Side-chain edits in a nanobody against the toxin RelE

The starting design is a nanobody modelled against RelE, a bacterial addiction module toxin, with all three CDR loops on the target.

Target sequence: MYQIFRTTSFKKDYKKLSQKNKNILKELIIKLANNETLEEKYKDHKLIGDYLGCRECHVKPDLLLIYRIDNQVLELALVRIGNHSDLF

Starting nanobody: DVQLVESGGGLVQPGGSLRLSCAASGRLPIIHHMGWFRQAPGKEREFIGAIDWDDGRTYYALSEKGRFTISRDNSKNTLYLQMNSLRPEDTAVYYCAAAIGFIEDESDVDYWGQGTLVTVSS

Computed backbone of the complex, before any changes:
Amino acid sequence: MYQIFRTTSFKKDYKKLSQKNKNILKELIIKLANNETLEEKYKDHKLIGDYLGCRECHVKPDLLLIYRIDNQVLELALVRIGNHSDLF
Amino acid sequence: DVQLVESGGGLVQPGGSLRLSCAASGRLPIIHHMGWFRQAPGKEREFIGAIDWDDGRTYYALSEKGRFTISRDNSKNTLYLQMNSLRPEDTAVYYCAAAIGFIEDESDVDYWGQGTLVTVSS
Repeated sequence: MYQIFRTTSFKKDYKKLSQKNKNILKELIIKLANNETLEEKYKDHKLIGDYLGCRECHVKPDLLLIYRIDNQVLELALVRIGNHSDLF
Repeated sequence: DVQLVESGGGLVQPGGSLRLSCAASGRLPIIHHMGWFRQAPGKEREFIGAIDWDDGRTYYALSEKGRFTISRDNSKNTLYLQMNSLRPEDTAVYYCAAAIGFIEDESDVDYWGQGTLVTVSS
């Protein structure tokens, strides 16, 4: 459904992940690209400040995906992936 | 889901050239990198190289000596492997691979093709 854009920062963040965490993240990327409603466990919410216009969801308790959706061009932008201290 | 279909394998003489194709279909927007692996008889599957599907940048295994070139046709969702100066030790089944992330080894691959056999023999 959505086209995916991956920022340079996201590509670097992704490369650092363990294989287990990459596999978990890949499932979430598929859900978001299909515009699926996320389950409560993902704690999906809007961000403010430096990430204004982005959303955050919990791939797992200490693994956060920062992303943005632009419905005018049907784009999912993957912005960052990492733990809280690395991203904020 | 993503399907990958390789073609172009066959018998070729030493010193010859061959171009493999991999047609991709399905949920292509989730794929970030595509690439090639090969498996010679009795050996582990080895990485040859890959391409970043967003920007077209290619990269190759450190062992690759520059005889193989990866390219794509984005309008046809097709990945290519141009193989030159072929040697008998290049005889292997060649696999197309696709990943949601980057590719450096088998564990990075999310989708595999069925493989196409290349035989280099006089």

Numbering is sequential along each chain and follows no antibody scheme. CDR1 lies against the target strand carrying Gln3, Ile4 and Arg6. Aspartates in CDR2 pair with the target's Arg6 and Lys11, while CDR3 covers a helical surface that includes Tyr14, Lys26 and Ile29.

Every structure here is predicted, and every effect comes from comparing predicted interfaces, with nothing measured. Each mutant is built on the running best and compared with it. Edited residues belong to the binder, and the residues they touch belong to the target.

The first mutant changes serine 107 to histidine in CDR3, where the binder's backbone hydrogen-bonds to Gln19. It scores level with the start and is set aside. The bond survives, probably because a backbone contact asks little of the side chain.

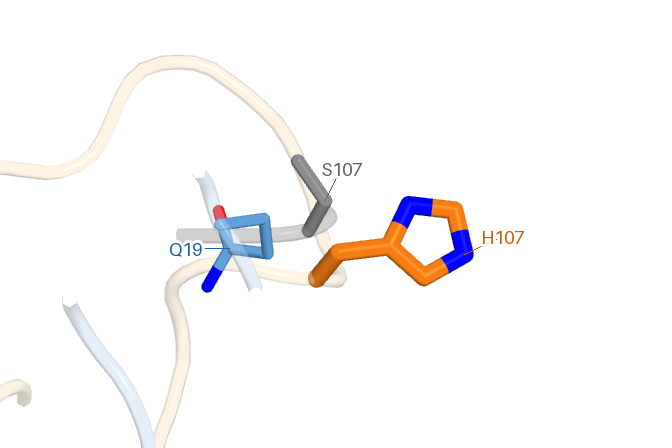
Serine 107 (gray) to histidine (orange), with the target's Gln19 in blue. Here and below, any dashes link polar atoms that lie close in one sampled model; only those that persist from model to model count as bonds in the text.

In CDR1, proline 29 to tyrosine replaces a residue resting on Gln3. Predicted binding is about the same, so the start remains the running best. The nanobody sits differently, with Tyr29 only grazing Glu27, and the ring appears to find no useful partner in this arrangement.

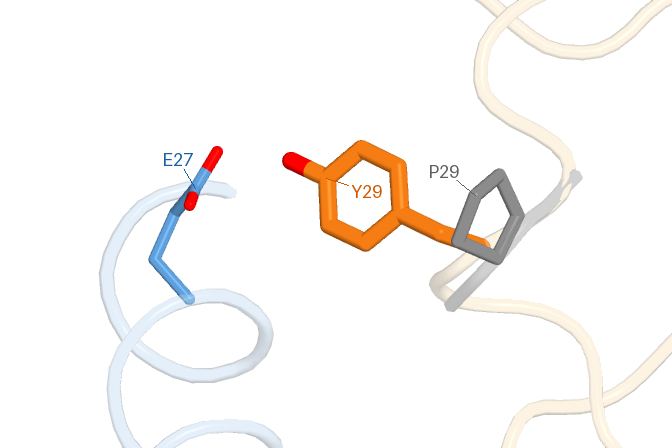
Proline 29 to tyrosine near target Glu27, with the old binder overlaid on the new pose.

Glycine 101 to leucine adds a side chain at a CDR3 position that hardly reaches Tyr14 and Lys26. The modelled interaction gets stronger, and the edit is kept. Leu101 nestles against Phe10, Tyr14, Lys26 and Ile29, and its backbone bonds to Arg6. The binder shifts and gives up some CDR1 contacts, but burying leucine between the target's helices likely outweighs that loss.

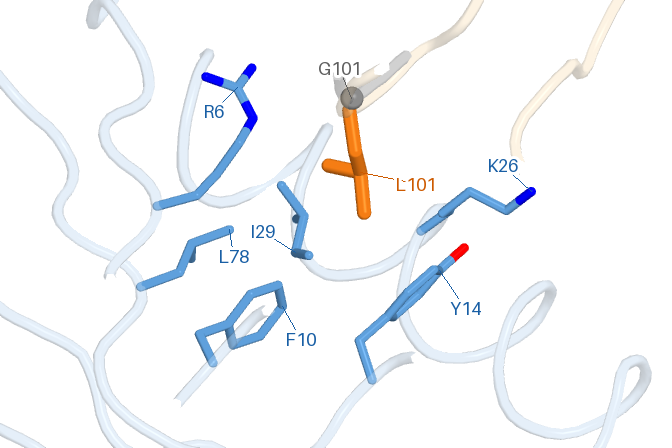
Glycine 101 to leucine among target Phe10, Tyr14, Lys26 and Ile29, with the old binder overlaid on the new pose.

The next mutant pairs histidine 33 to lysine with phenylalanine 102 to aspartate. His33 skims Arg6, while Phe102 lies against Arg6, Lys11, Tyr14 and Lys15. The pair is predicted to bind worse and is dropped. In a shifted pose, Lys33 has no stable partner and Asp102 just brushes Lys15. Positive charge near Arg6 or a poorly paired aspartate could be responsible.

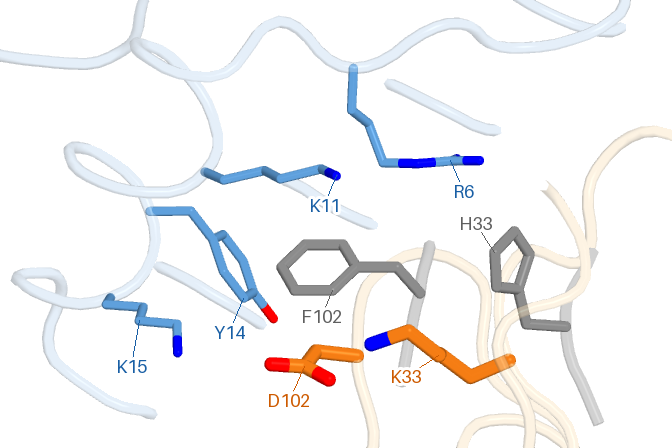
Histidine 33 to lysine and phenylalanine 102 to aspartate, with target Arg6, Lys11, Tyr14 and Lys15.

Proline 29 to tyrosine returns alongside histidine 33 to glutamate. Pro29 now rests on Met1, and His33 still only skims Arg6. This mutant scores above the running best and replaces it. Tyr29 touches Met1 and hydrogen-bonds to Asn34, while Glu33 and the binder's Asp52 both form salt bridges with Arg6. Surrounding that arginine with acids plausibly helps, though tyrosine may also contribute in this setting.

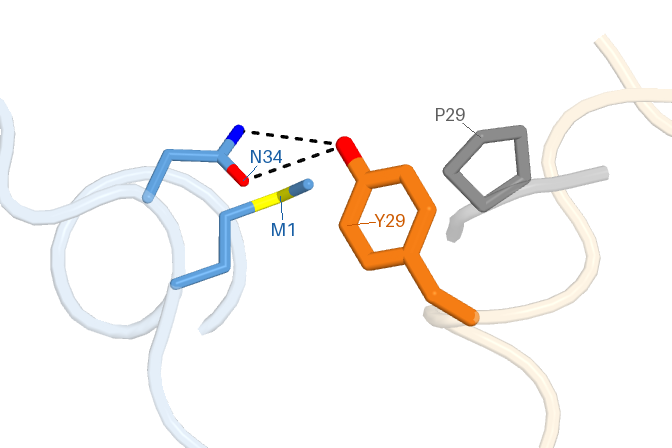
Proline 29 to tyrosine, with target Met1 and Asn34.

Histidine 32 to threonine comes with aspartate 54 to asparagine. Both old residues hydrogen-bond to Gln3; His32 also leans on Ile4 and Arg6, and Asp54 pairs with Arg6. Together the edits are expected to enhance affinity, and both carry forward. Thr32 keeps the packing and hydrogen-bonds to Arg6, while Asn54 contacts Gln3 and Phe5 and bonds to the backbone of Ile4. Neutral hydrogen-bonding groups seem to suit this strand, although their shares cannot be separated.

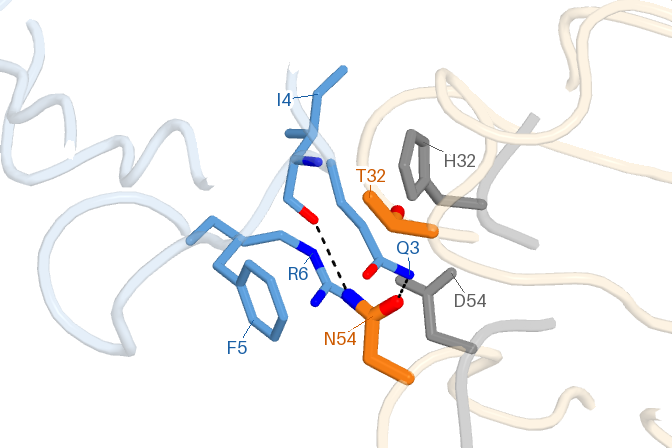
Histidine 32 to threonine and aspartate 54 to asparagine, along target Gln3, Ile4, Phe5 and Arg6.

Asparagine 54 to leucine and leucine 101 to glutamate alter both that strand contact and the residue lodged beside Phe10 and Tyr14. By the model, this mutant is far less likely to bind, and it is discarded. No reliable placement emerges. Burying a charge in a greasy pocket is probably costly, and leucine at 54 also lacks asparagine's hydrogen-bonding amide.

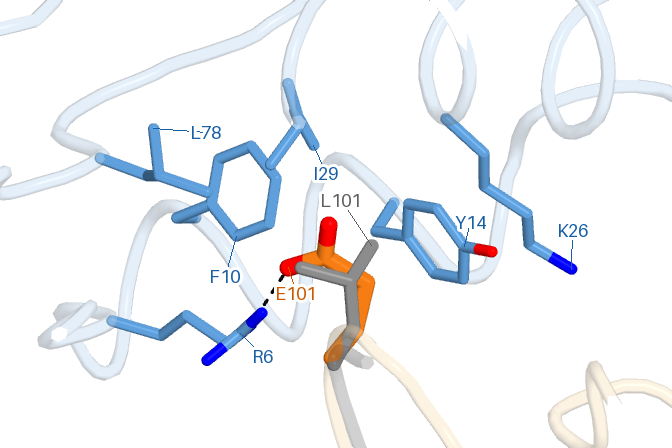
Leucine 101 to glutamate, with target Phe10, Tyr14, Lys26 and Ile29.

Glutamate 33 to aspartate shortens a partner of Arg6, while isoleucine 100 to leucine reshapes a residue lying on the target's Lys26 and Ile30. The modelled interaction gets weaker, so neither stays. Asp33 retains the salt bridge and Leu100 additionally reaches Ile4 and Ile29, so these contacts do not explain the decline.

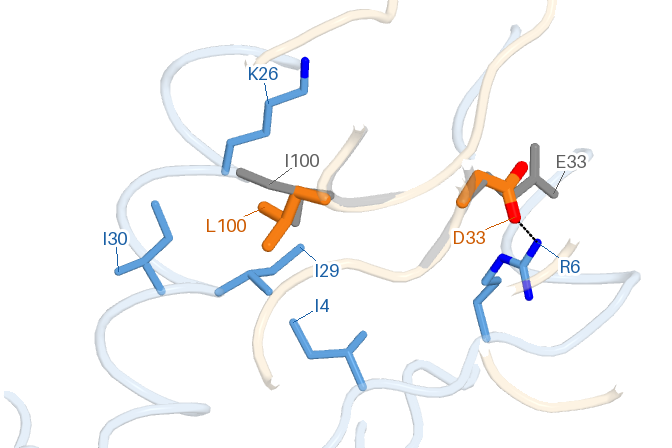
Glutamate 33 to aspartate and isoleucine 100 to leucine, with target Ile4, Arg6, Lys26, Ile29 and Ile30.

Phenylalanine 102 to glycine removes a ring that now sits against Lys11 and Tyr14. The mutant is predicted to bind better and becomes the running best. Gly102 scarcely meets Arg6, but the binder's Asp52 gains a salt bridge with Lys11, and Leu101 extends to Leu25. Less bulk or a more flexible backbone may let neighbouring residues settle into better positions.

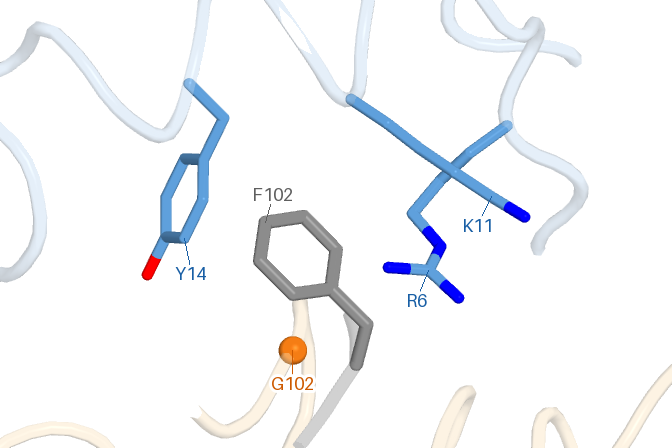
Phenylalanine 102 to glycine, with target Arg6, Lys11 and Tyr14.

Isoleucine 31 to threonine changes a CDR1 residue in only faint contact with Gln3. Expected affinity hardly moves, and isoleucine stays. Thr31 makes no lasting contact, which suggests that this position lies outside the working interface.

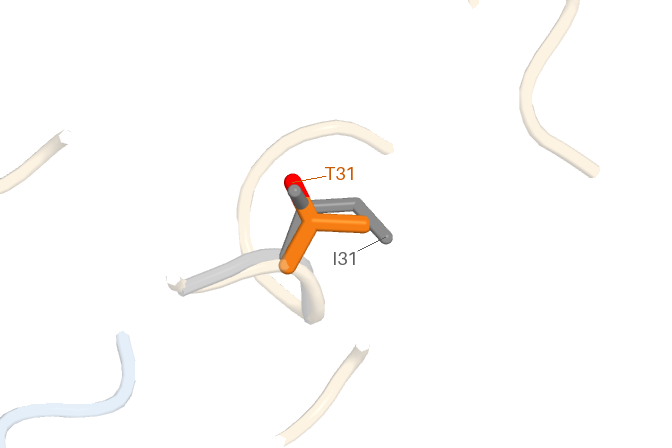
Isoleucine 31 to threonine, with no target residue near enough to draw.

Leucine 101 to tryptophan enlarges the side chain held among Phe10, Tyr14, Leu25, Lys26 and Ile29. The mutant scores far below the running best and is rejected. The nanobody can no longer be placed with confidence, probably because the double ring is too large for the pocket.

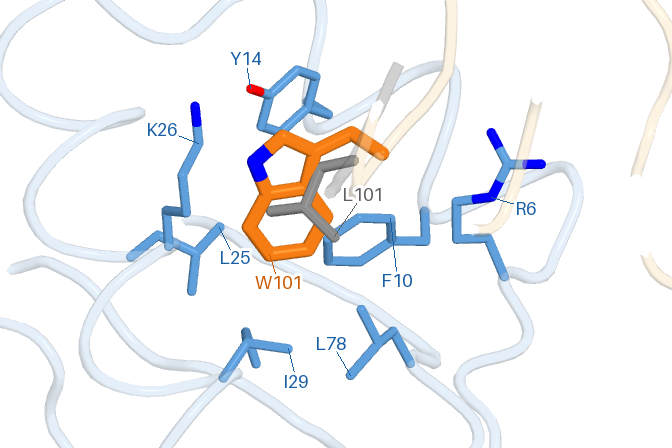
Leucine 101 to tryptophan, with target Phe10, Tyr14, Leu25, Lys26 and Ile29.

Tyrosine 29 to histidine swaps a residue that touches Met1 and Ala33, hydrogen-bonds to Asn34 and pairs backbone to backbone with Ile4. It scores on a par with the running best and is not adopted. His29 lies against Met1 and Tyr2 and still bonds to Asn34, so another polar ring apparently does much the same job.

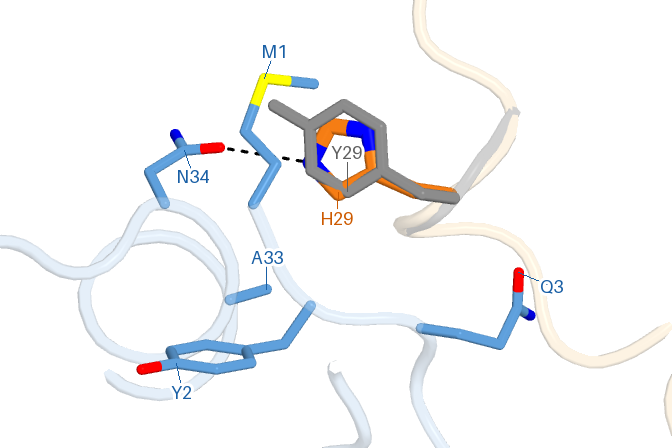
Tyrosine 29 to histidine, with target Met1, Tyr2, Ala33 and Asn34.

Leucine 101 to tyrosine changes the pocket residue again, while serine 107 to threonine alters one that now bonds to Gln19 through both backbone and side chain. The pair is expected to reduce affinity sharply and is dropped. Tyr101 reaches Lys11 but leaves Leu25, Lys26 and Ile29, and Thr107 only grazes Gln19. The ring seems unable to take leucine's seat, though the lost Gln19 bonds may also matter.

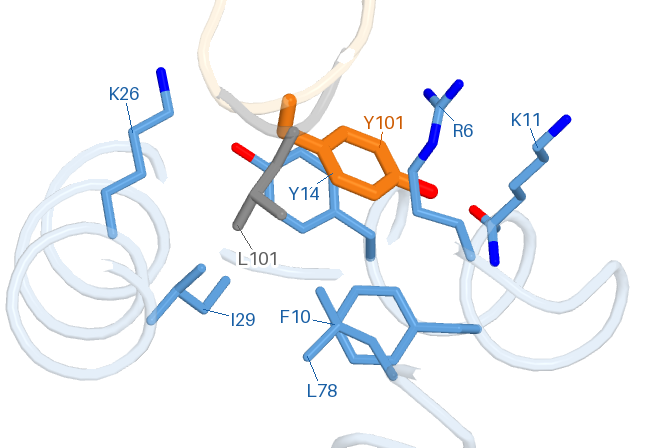
Leucine 101 to tyrosine, with target Arg6, Phe10, Lys11 and Tyr14.

In CDR2, asparagine 54 to tyrosine replaces the amide bonded to the backbone of Ile4. Predicted binding holds steady, and asparagine remains. Tyr54 rests on Phe5 and hydrogen-bonds to Glu75, which looks like an even trade.

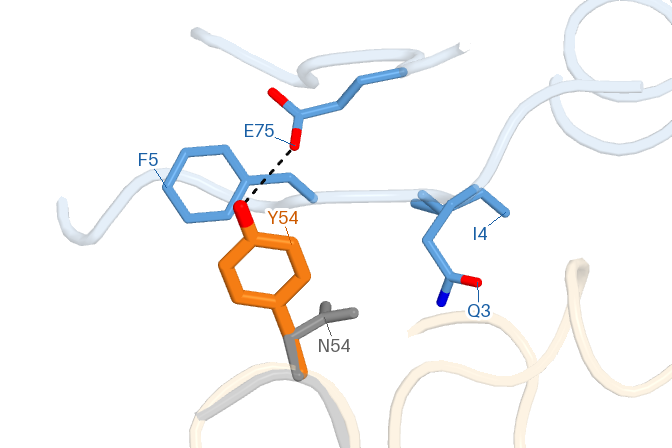
Asparagine 54 to tyrosine, with target Ile4, Phe5 and Glu75.

Leucine 101 to valine and serine 107 to leucine revisit the pocket and the Gln19 contact. The modelled interaction gets weaker, and neither edit is kept. Both backbone bonds persist, but Val101 falls short of Leu25 and Ile29, and Leu107 offers Gln19 no side-chain bond. Either loss could account for the result.

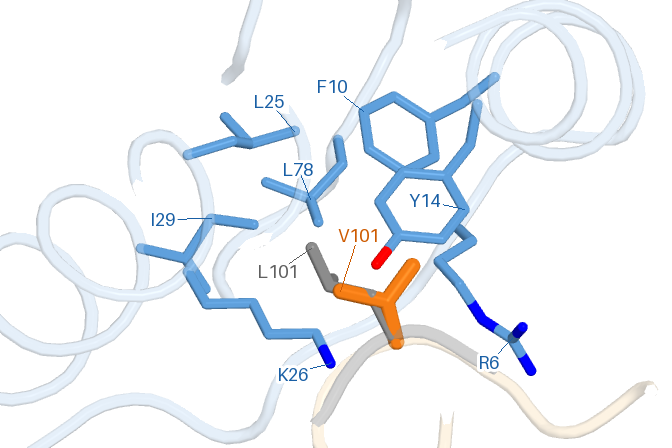
Leucine 101 to valine, with target Phe10, Tyr14, Leu25, Lys26 and Ile29.

Isoleucine 31 to tyrosine accompanies aspartate 52 to histidine. Ile31 just brushes Gln3, whereas Asp52 forms salt bridges with Arg6 and Lys11. Predicted to bind far worse, this mutant is set aside. Tyr31 finds no stable partner, His52 loses both bridges, and the binder's Arg57 ends up near the similarly charged Lys11. Removing the acid is the likelier cause, though it is not tested alone.

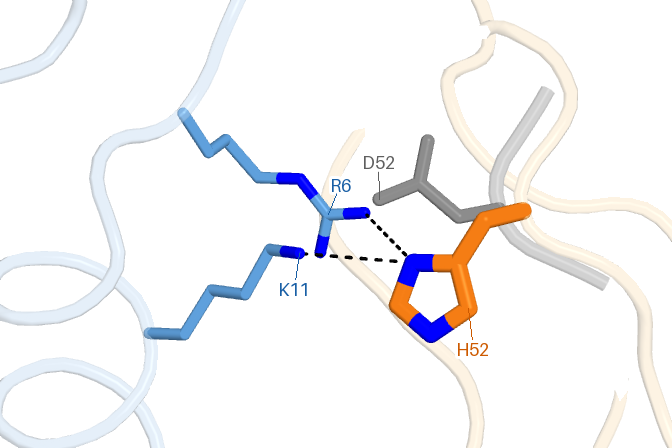
Aspartate 52 to histidine, with target Arg6 and Lys11.

Isoleucine 100 to leucine and leucine 101 to glutamate change adjacent residues, one on the target's Lys26 and Ile30 and the other in the pocket. By the model, binding becomes far less likely, so the running best stands. As with the earlier Glu101 mutant, no dependable pose appears, again suggesting that the pocket disfavors a charge.

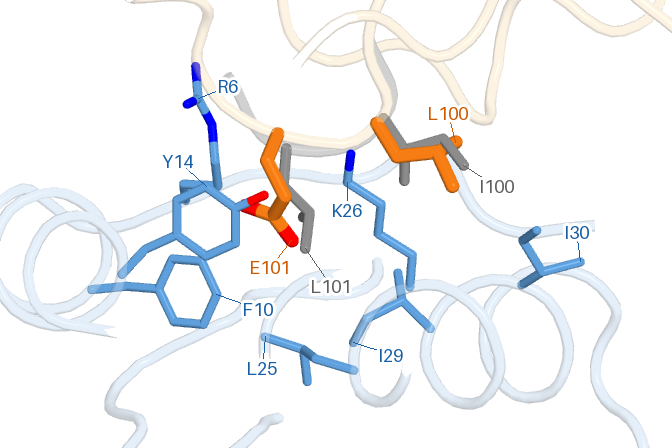
Isoleucine 100 to leucine and leucine 101 to glutamate near target Phe10, Tyr14, Lys26 and Ile30, with the mutant overlaid on the earlier pose.

Isoleucine 30 to valine trims a residue in light contact with Ile4 and Ala33, while aspartate 52 to glutamate lengthens the acid between Arg6 and Lys11. The mutant scores below the running best and is discarded. Val30 stays peripheral, Glu52 pairs only with Lys11, and the binder's Thr32 loses its bond to Arg6. The shorter acid may be better placed to serve both charges.

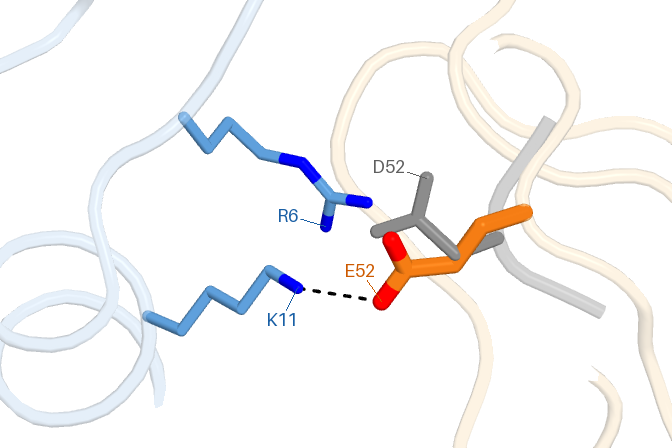
Aspartate 52 to glutamate, with target Arg6 and Lys11.

Aspartate 55 to threonine is combined with isoleucine 100 to phenylalanine. Asp55 hardly reaches Lys11, and Ile100 lies on the target's Lys26 and Ile30. The modelled interaction gets much weaker, and both edits are dropped. Thr55 makes no lasting contact and Phe100 keeps the same partners, so the contacts leave this large decline unexplained.

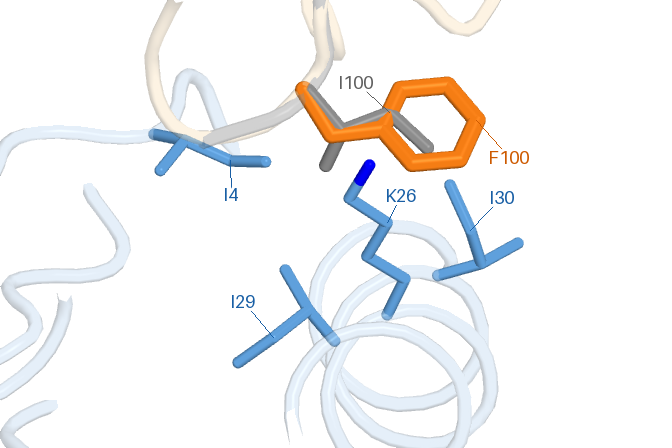
Isoleucine 100 to phenylalanine, with target Ile4, Lys26, Ile29 and Ile30.

The best design overall differs from the start in carrying Tyr29, Thr32, Glu33, Asn54, Leu101 and Gly102. It is predicted to bind far better than the start, and its interface is modelled with confidence.

Final nanobody: DVQLVESGGGLVQPGGSLRLSCAASGRLYIITEMGWFRQAPGKEREFIGAIDWNDGRTYYALSEKGRFTISRDNSKNTLYLQMNSLRPEDTAVYYCAAAILGIEDESDVDYWGQGTLVTVSS

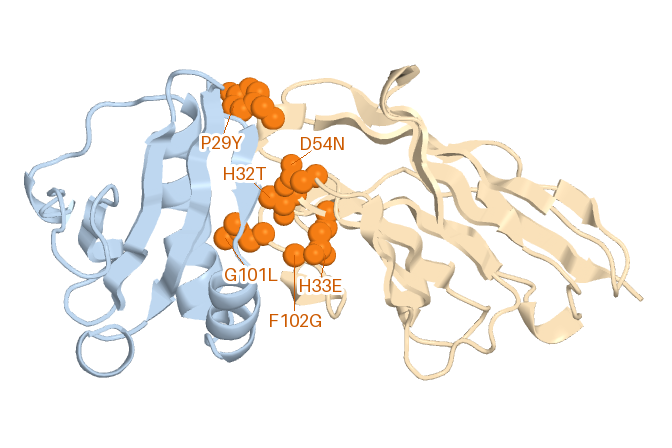
The final complex, with the target pale blue, the binder pale orange and side chains that differ from the start as orange spheres.

The predictions favor a binder with a medium-sized hydrophobic side chain at 101, where leucine fills the pocket formed by the target's Phe10, Tyr14, Leu25, Lys26 and Ile29. Isoleucine at 100 and glycine at 102 are its preferred neighbours. They also favor acids facing the target's positive charges: Glu33 at Arg6, Asp52 between Arg6 and Lys11, and the unedited Glu104, Asp108 and Asp110 at Lys15, Lys22 and Lys26 respectively. Hydrogen bonds complete the interface, from tyrosine or histidine at binder position 29, threonine at 32, asparagine or tyrosine at 54, and the backbone at 107.

The clearest thing to avoid is tryptophan at 101. On the less certain evidence of paired edits, the predictions also disfavor glutamate, tyrosine or valine there, lysine at 33, and replacing Asp52 or Ile100, even with a close chemical relative.